The surface that this nanobody covers is built mostly from helices, with a loop presenting a leucine and a glycine among them. Nonpolar and aromatic side chains share the patch with acidic and basic ones. It belongs to the target, a DUF6794 domain-containing protein from a Methylobacteriaceae bacterium. All structures and effects on binding described here come from a prediction model, not from experiments.

Target sequence: MMESEARFEIEELVEKLTPEDRKLLRDMSESELIQLHLGYGMWLRNQFRRGELPHLFKSCSARIRSEDRSFDAISTVAIREIWLHIRAAR

Starting nanobody: QVQLVESGGGLVQAGGSLRLSCAASGRSLRDYLVGWFRQAQGKEREFVATIDWSETYTYYTNSVKGRFTISRDDATNTVYLQMNSLKPEDTAIYYCAANKDERTIRVLKAEGYDYWGQGTQVTVSS

Co-folded model of the target and the binder:
Amino acid sequence: MMESEARFEIEELVEKLTPEDRKLLRDMSESELIQLHLGYGMWLRNQFRRGELPHLFKSCSARIRSEDRSFDAISTVAIREIWLHIRAAR
Amino acid sequence: QVQLVESGGGLVQAGGSLRLSCAASGRSLRDYLVGWFRQAQGKEREFVATIDWSETYTYYTNSVKGRFTISRDDATNTVYLQMNSLKPEDTAIYYCAANKDERTIRVLKAEGYDYWGQGTQVTVSS
Repeated sequence: MMESEARFEIEELVEKLTPEDRKLLRDMSESELIQLHLGYGMWLRNQFRRGELPHLFKSCSARIRSEDRSFDAISTVAIREIWLHIRAAR
Repeated sequence: QVQLVESGGGLVQAGGSLRLSCAASGRSLRDYLVGWFRQAQGKEREFVATIDWSETYTYYTNSVKGRFTISRDDATNTVYLQMNSLKPEDTAIYYCAANKDERTIRVLKAEGYDYWGQGTQVTVSS
């Protein structure tokens, strides 16, 4: 379970998606999430670099199981957590 | 506004190679998502490859993976598509496309791109 502040940041991100984009994400398989490294993932990494979404950043950083602590690795965790949130909120 | 011009298309025998160029003017492609699409006669425009300008990420449709390489040259504001081991089914008009909206989740879809070139014809003879 994510921290409540990180969950709130995810909720804000999801609220800004259109219903069509939420459906597209909800219908994606886990293996398809790599497609989001471009576009949305780029934007998310830039938010992290600017100090935006600090709670999501911290929560995802703590969940990394490898030695790779890059923004790429952190955004991979964040994308998956956003995707899980959308699927759970059906 | 960015303007995109494709070049490098032509007629080539199967197994051959071509290098397509997408030259941008008006604005730097830094911070743009840039992609290649293609449209065969009588078919819908389909995704080929894309590159995330700011972070060197690439993605390819399965039918071209291992044969095509997308790359960029910041000095000339140009994106390339190196096409090797060409097949007759690669015959199409190839379009360069770009989008500055970095929040898009529609990276593999034509509607995820705002700016388009005129296209360049690639014909692969058997």

Numbering runs sequentially along each chain, without an antibody scheme. At the start, the binder's CDR1 touches target L38, CDR2 lies against target Q35, H37, L38, M42, R45 and D72, and CDR3 pairs with the backbone of target Y40 while reaching target D21, L24 and W43. Each candidate is made from, and compared with, the best design so far, called the parent sequence.

The first candidate combines L33V and I105L, and it ranks lower. In the parent, binder L33 rests on target L38, and binder I105 sits among target D21, L24, L36 and Y40. Both edits preserve nonpolar character, yet the model cannot place the candidate reliably. Side-chain shape may matter here, though neither edit can be blamed alone. Both are dropped.

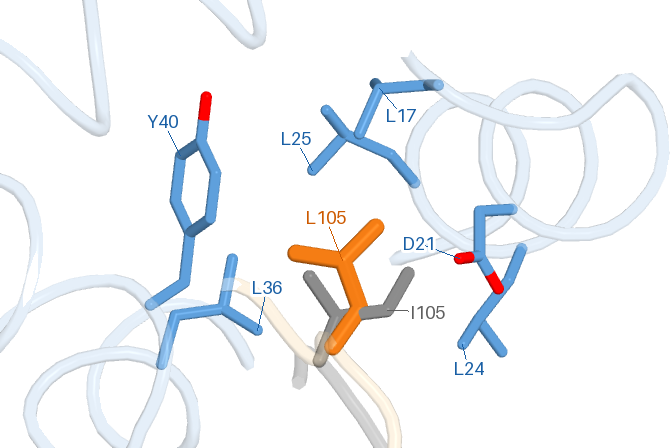
I105L near target D21, L24, L36 and Y40, with the old side chain in gray, the new one in orange and target residues in blue. Only one of the repeated predictions is pictured each time, with dashes for its possible hydrogen bonds; some don't hold up in repeat predictions, and the text doesn't count them.

L108Q, in CDR3, is predicted to weaken binding. The leucine lies against target Q35, whereas the glutamine version has no dependable bound structure. Although two glutamines can form hydrogen bonds, the result suggests that Q35 serves here as a surface for nonpolar packing. The parent sequence stands.

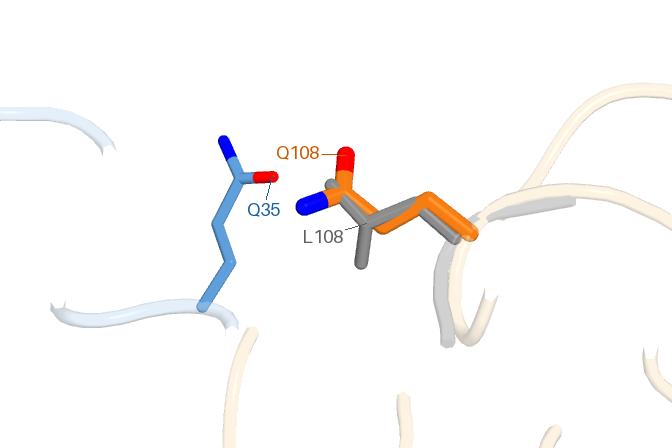
L108Q beside target Q35, with the candidate laid onto the parent's pose.

W53A, in CDR2, ranks higher. The tryptophan has no consistent contact with the target, while the much smaller alanine touches target M42. Removing a bulky ring that contributes little may let the loop settle against the methionine. The edit joins the parent sequence.

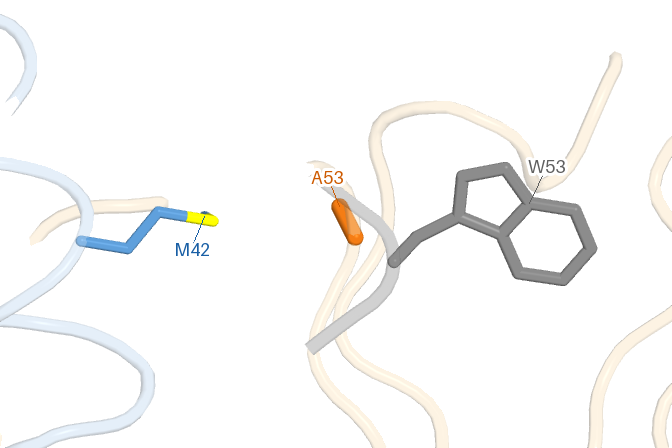
W53A beside target M42.

With D52L, predicted binding is much weaker. This CDR2 aspartate lies against target L38 and M42, so leucine might seem a natural match, but the model finds no convincing placement for the candidate. The aspartate's compact shape or polar end probably matters; in the starting design it also forms a salt bridge with target R45. Aspartate stays.

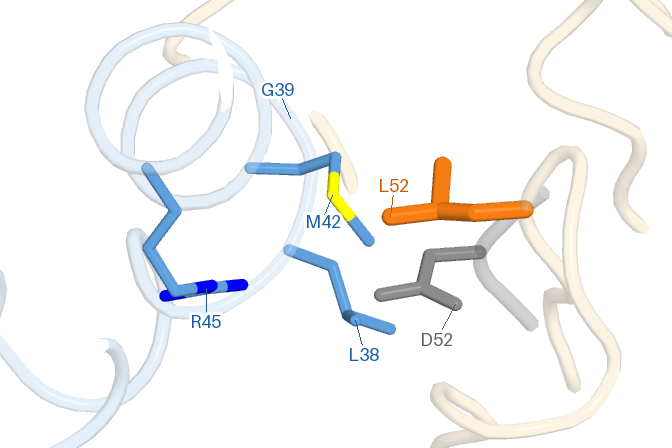
D52L among target L38, G39, M42 and R45.

The CDR3 pair N99S and I105V is computed to be favorable. Binder position 99 makes no lasting target contact before or after. Valine at 105 gives up target L24 but keeps D21, L36 and Y40, and binder R106 gains a hydrogen bond to the backbone of target E20. Valine retains isoleucine's branching near the backbone with less bulk, which may improve the fit, although the serine could act indirectly. Both are carried forward.

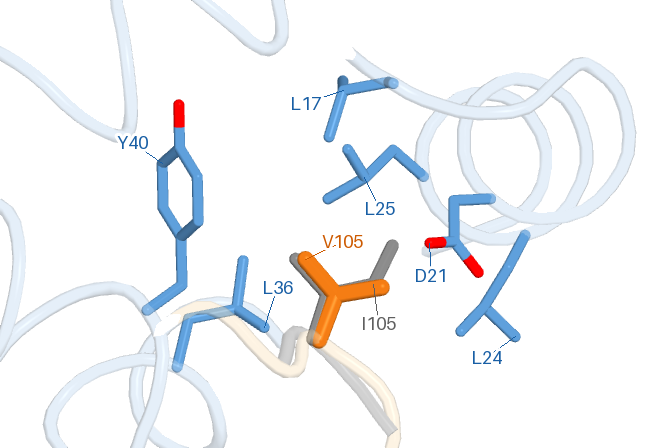
I105V among target D21, L24, L36 and Y40.

A53P together with E55G is inferior by the score. Proline keeps the contact with target M42, but glycine gives up the glutamate's salt bridges with target R45 and R49. Binder D52 also leaves target M42, and binder E102 leaves target W43. Lost charge pairing is a plausible cause, as is a change in how CDR2 bends. Neither edit is kept.

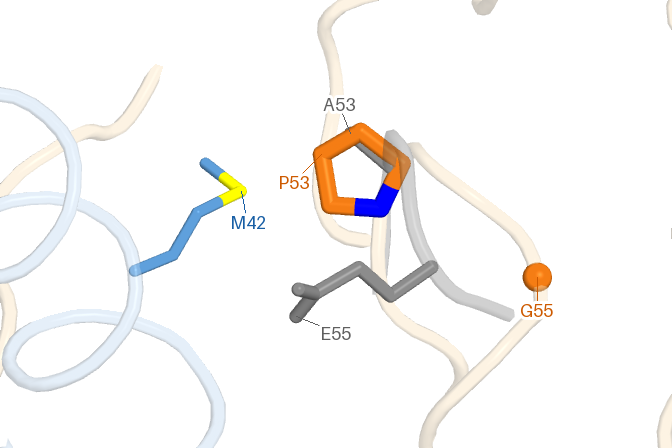
A53P and E55G with target M42, the old binder laid onto the new pose.

T104N is predicted to strengthen binding. Either residue forms a backbone-to-backbone hydrogen bond with target Y40, and the gains appear next door: binder R103 now touches target Y40, and binder V105 reaches target L25. Asparagine tolerates a wider range of backbone shapes than threonine, which may help this stretch of CDR3 lie along the target. This candidate becomes the parent sequence.

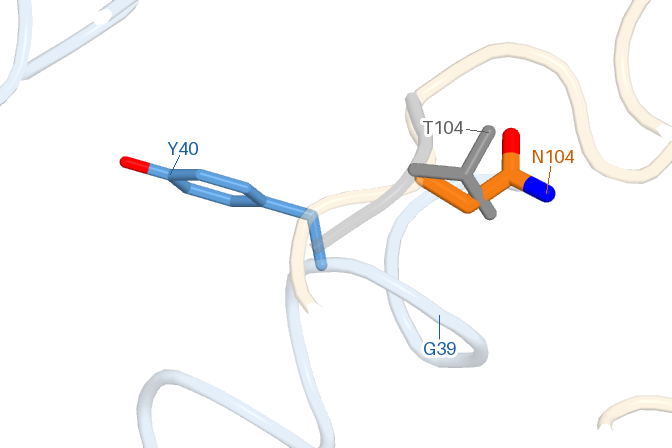
T104N beside target G39 and Y40.

L108V is superior by the score. Valine maintains the leucine's contact with target Q35, and binder Y59 regains a contact with that glutamine seen in the starting design. A shorter side chain that remains nonpolar may leave room for both residues to rest there. The valine is adopted.

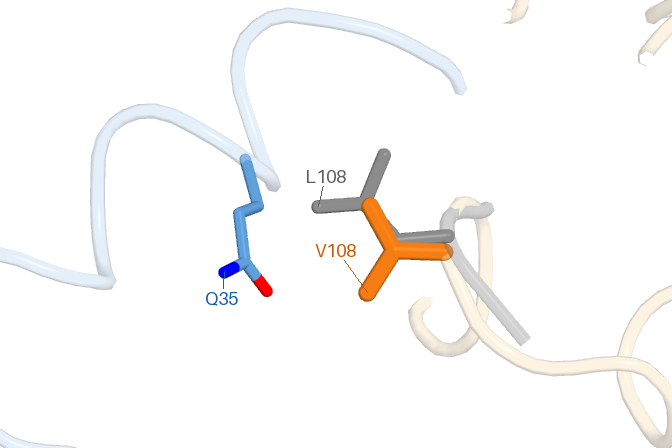
L108V beside target Q35.

A candidate carrying S54Y and E111D ranks higher. Serine at binder position 54 only grazes target M42, whereas tyrosine lies against it, and aromatic rings generally pair well with methionine. Binder position 111 has no stable target contact with either acid, while binder R106 adds packing against target E20. The tyrosine offers the more visible explanation, but it is not tested alone. Both edits enter the parent sequence.

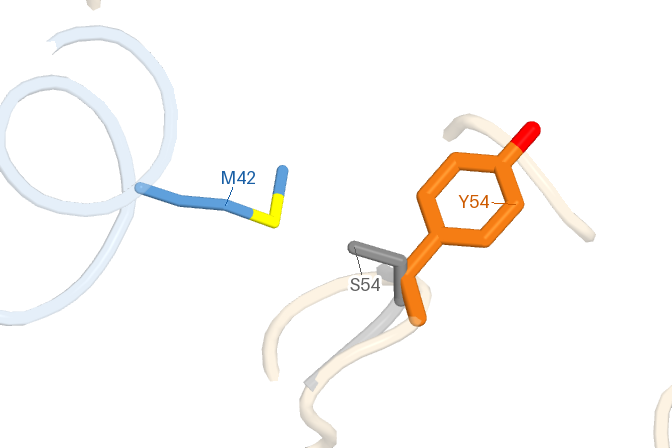
S54Y beside target M42.

D52M is computed to be strongly unfavorable. Methionine still touches target L38 and M42, but the aspartate's hydrogen bond to the backbone of target G39 disappears, and binder Y57 stops packing against target D72. Taken with the leucine result, this suggests that nonpolar contact cannot replace a well-placed polar group here. The parent sequence is unchanged.

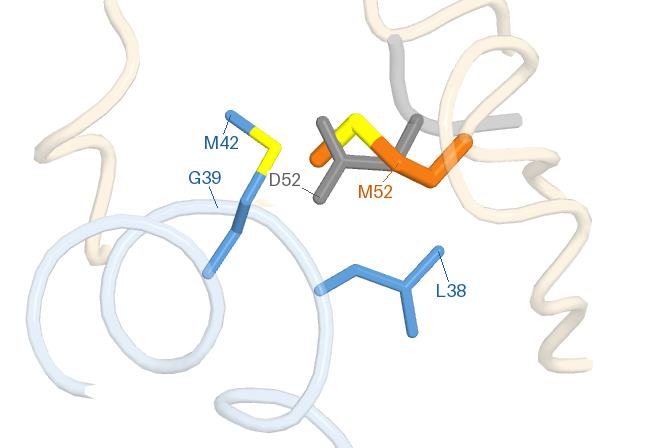
D52M among target L38, G39 and M42.

Combining L33F with V105L makes predicted binding far weaker. At binder position 33, the phenylalanine meets target G39 and M42 in place of L38. Leucine at 105 keeps the valine's partners, target D21, L36 and Y40. Binder K109 gains target L24, but packing is lost between binder D52 and target M42 and between binder R106 and target E20. Either larger side chain could be displacing its neighbors, and both are discarded.

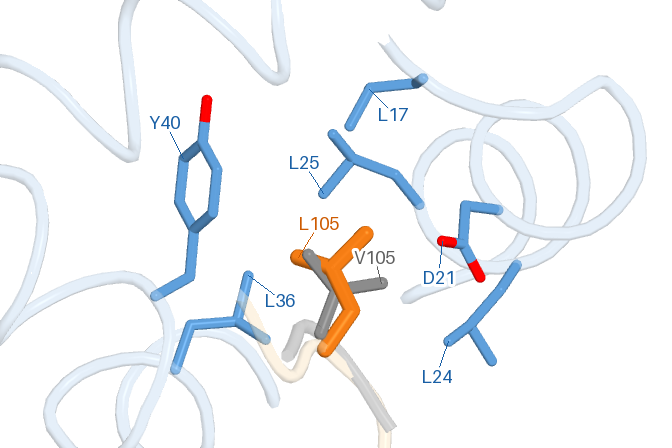
V105L among target D21, L24, L36 and Y40.

V105Q with R106K ranks far lower. In the parent, the valine fits against target D21, L36 and Y40, while the arginine forms a salt bridge with target D21, bonds to the backbone of target E20 and lies along target E20 and L24. The candidate's placement is too uncertain to interpret. Glutamine brings polarity to a largely nonpolar spot, and lysine keeps the charge without arginine's broad hydrogen-bonding head, so either might be responsible. Neither is retained.

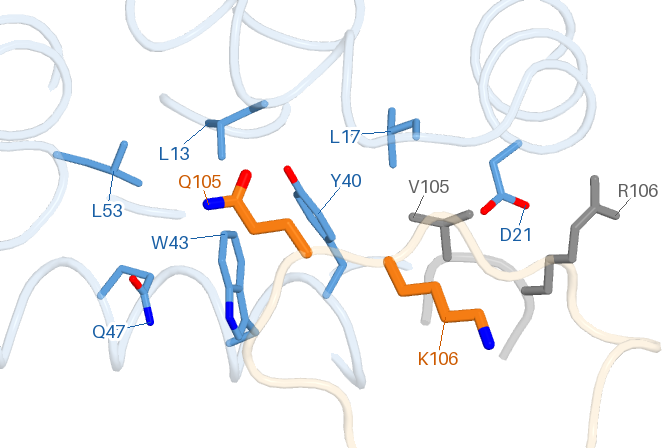
V105Q and R106K laid onto the parent's pose, with target L17, D21, Y40 and W43.

The pairing of Y54R and E102F is predicted to weaken binding greatly. Arginine at 54 loses the tyrosine's contact with target M42 and brings a positive charge near target R49. Phenylalanine at 102 packs against target M42 and W43 and bonds through its backbone to target Y40, where the glutamate only brushes the surface. However, binder V105 loses target L36, and binder R106 no longer packs against target E20. Repulsion and a shifted CDR3 may outweigh the new contacts, though the edits cannot be separated. The parent sequence stands.

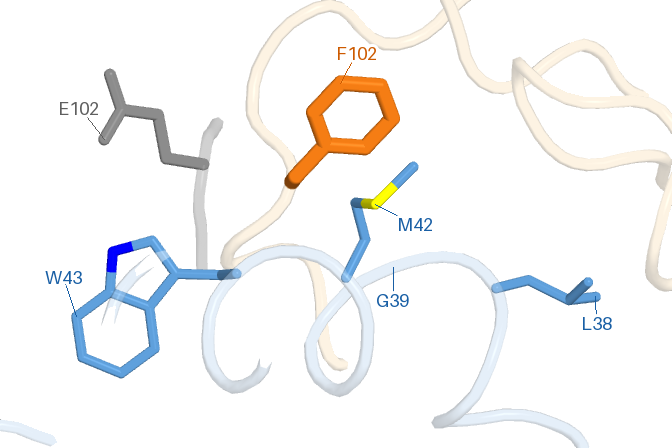
E102F near target L38, G39, M42 and W43.

D52R is markedly inferior by the score. No reliable complex emerges to compare with the aspartate's fit against target L38, G39 and M42. Arginine is much longer and reverses the charge near target R45. Like leucine and methionine, it probably cannot reproduce the aspartate's short polar link to the target loop, so aspartate remains.

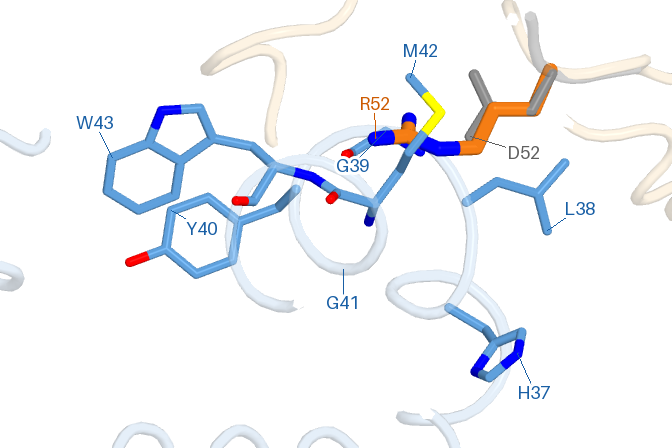
D52R laid onto the parent's pose, with target L38, G39, Y40 and M42.

Y57E, in CDR2, is computed to be unfavorable. The tyrosine rests on target H37, L38 and D72 and forms a hydrogen bond with D72. Glutamate keeps target H37 and L38 and bonds to the histidine, but puts a negative charge near D72. Although binder V105 gains target L25, binder Y54, R106 and V107 all lose packing. Repulsion and the missing ring are likely contributors, and the edit is set aside.

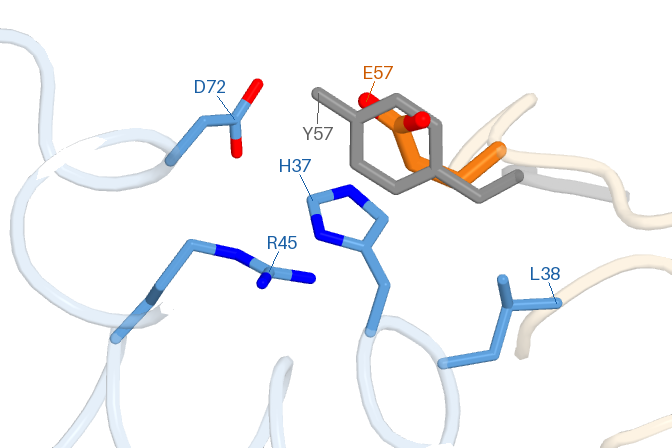
Y57E among target H37, L38, R45 and D72.

After V108K, predicted binding is much weaker. Lysine still touches target Q35, but binder Y54 comes away from target M42 and binder R106 loses its packing against target E20. The local contact does not explain so large a drop. Given the earlier glutamine result, long polar side chains appear ill suited to this position. Valine is kept.

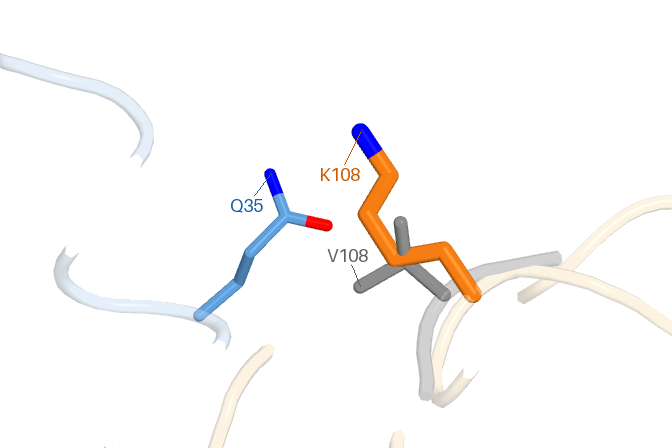
V108K beside target Q35.

Y59N, in CDR2, ranks far lower. The tyrosine spans target Q35 and L38, while asparagine scarcely reaches either, and binder R106 again loses packing against target E20. A small amide probably lacks the length and flat surface needed to cover this spot. The parent sequence keeps its tyrosine.

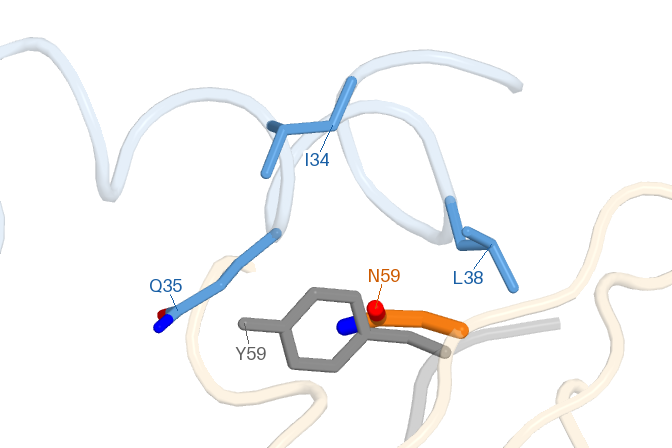
Y59N near target I34, Q35 and L38.

V107I, in CDR3, leaves predicted binding about the same. Isoleucine keeps the valine's contact with target Q35 and adds target L38, while binder V105 picks up target L25. There seems to be room for the extra carbon, but added contacts do not necessarily raise a design's rank. The edit is not carried forward.

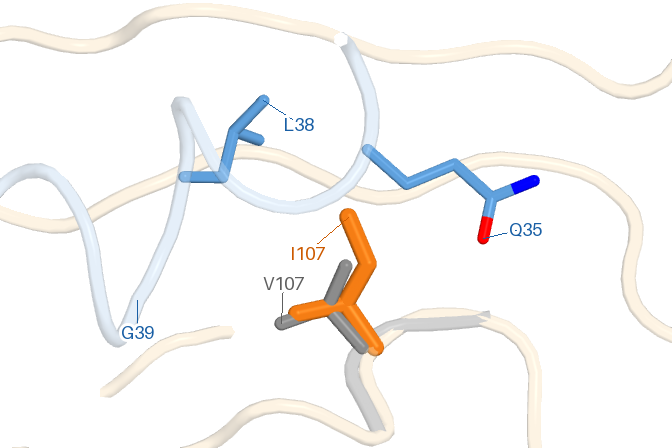
V107I near target Q35, L38 and G39.

Y57W is computed to be roughly neutral. Tryptophan covers target H37, L38 and D72 as tyrosine does, with its hydrogen bond going to H37 instead of D72. Set beside the glutamate result, this suggests that an uncharged aromatic ring with a polar group suits the site, whichever partner takes the bond. Tyrosine stays.

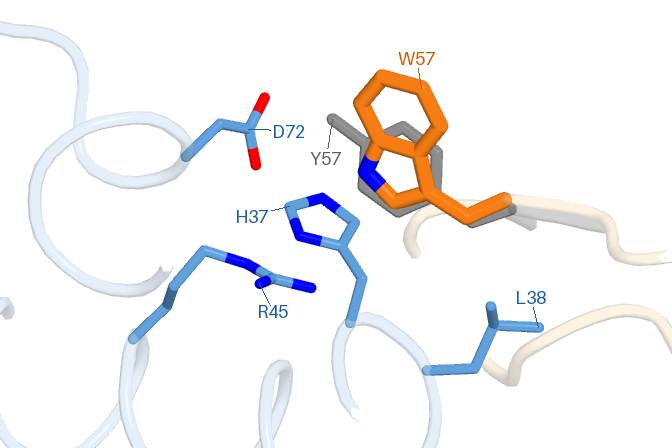
Y57W among target H37, L38, R45 and D72.

The best design overall carries W53A, S54Y, N99S, T104N, I105V, L108V and E111D. It ranks far higher than the starting nanobody, and its interface is predicted with confidence.

Final sequence: QVQLVESGGGLVQAGGSLRLSCAASGRSLRDYLVGWFRQAQGKEREFVATIDAYETYTYYTNSVKGRFTISRDDATNTVYLQMNSLKPEDTAIYYCAASKDERNVRVVKADGYDYWGQGTQVTVSS

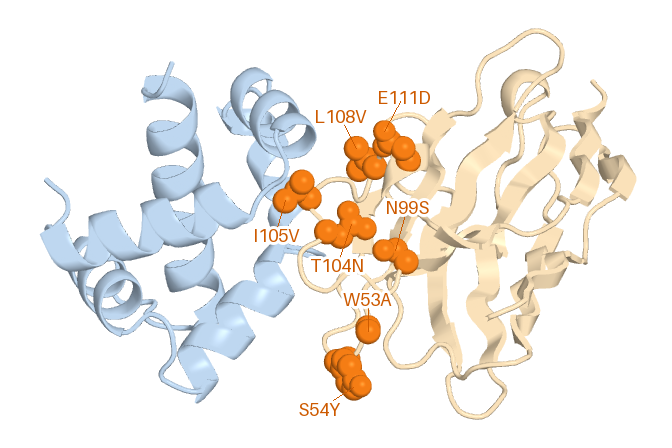
The whole final complex, with the target in pale blue, the binder in pale orange and side chains that differ from the start as orange spheres.

Against this target, the predictions favor a CDR2 that combines a short polar anchor with aromatic cover. Binder D52 bonds to the backbone of target G39 while touching target L38 and M42. Around it, the favored arrangement has tyrosine or tryptophan at 57 against target H37, L38 and D72, tyrosine at 59 across target Q35 and L38, and a small alanine at 53. Binder Y54 on target M42, binder E55 facing target R45 and R49, and CDR1's L33 on target L38 also belong to it, though their support comes only from paired edits.

In CDR3, the predictions favor asparagine at 104, its backbone paired with target Y40, and compact nonpolar residues against target Q35: valine or isoleucine at 107 and valine at 108. Paired edits further point to valine at 105 against target L36 and Y40, and arginine at 106 beside target E20 and D21. The computed results argue against nonpolar or basic replacements for binder D52, a small amide at 59, long polar side chains at 108, and new like charges next to target R49 or D72.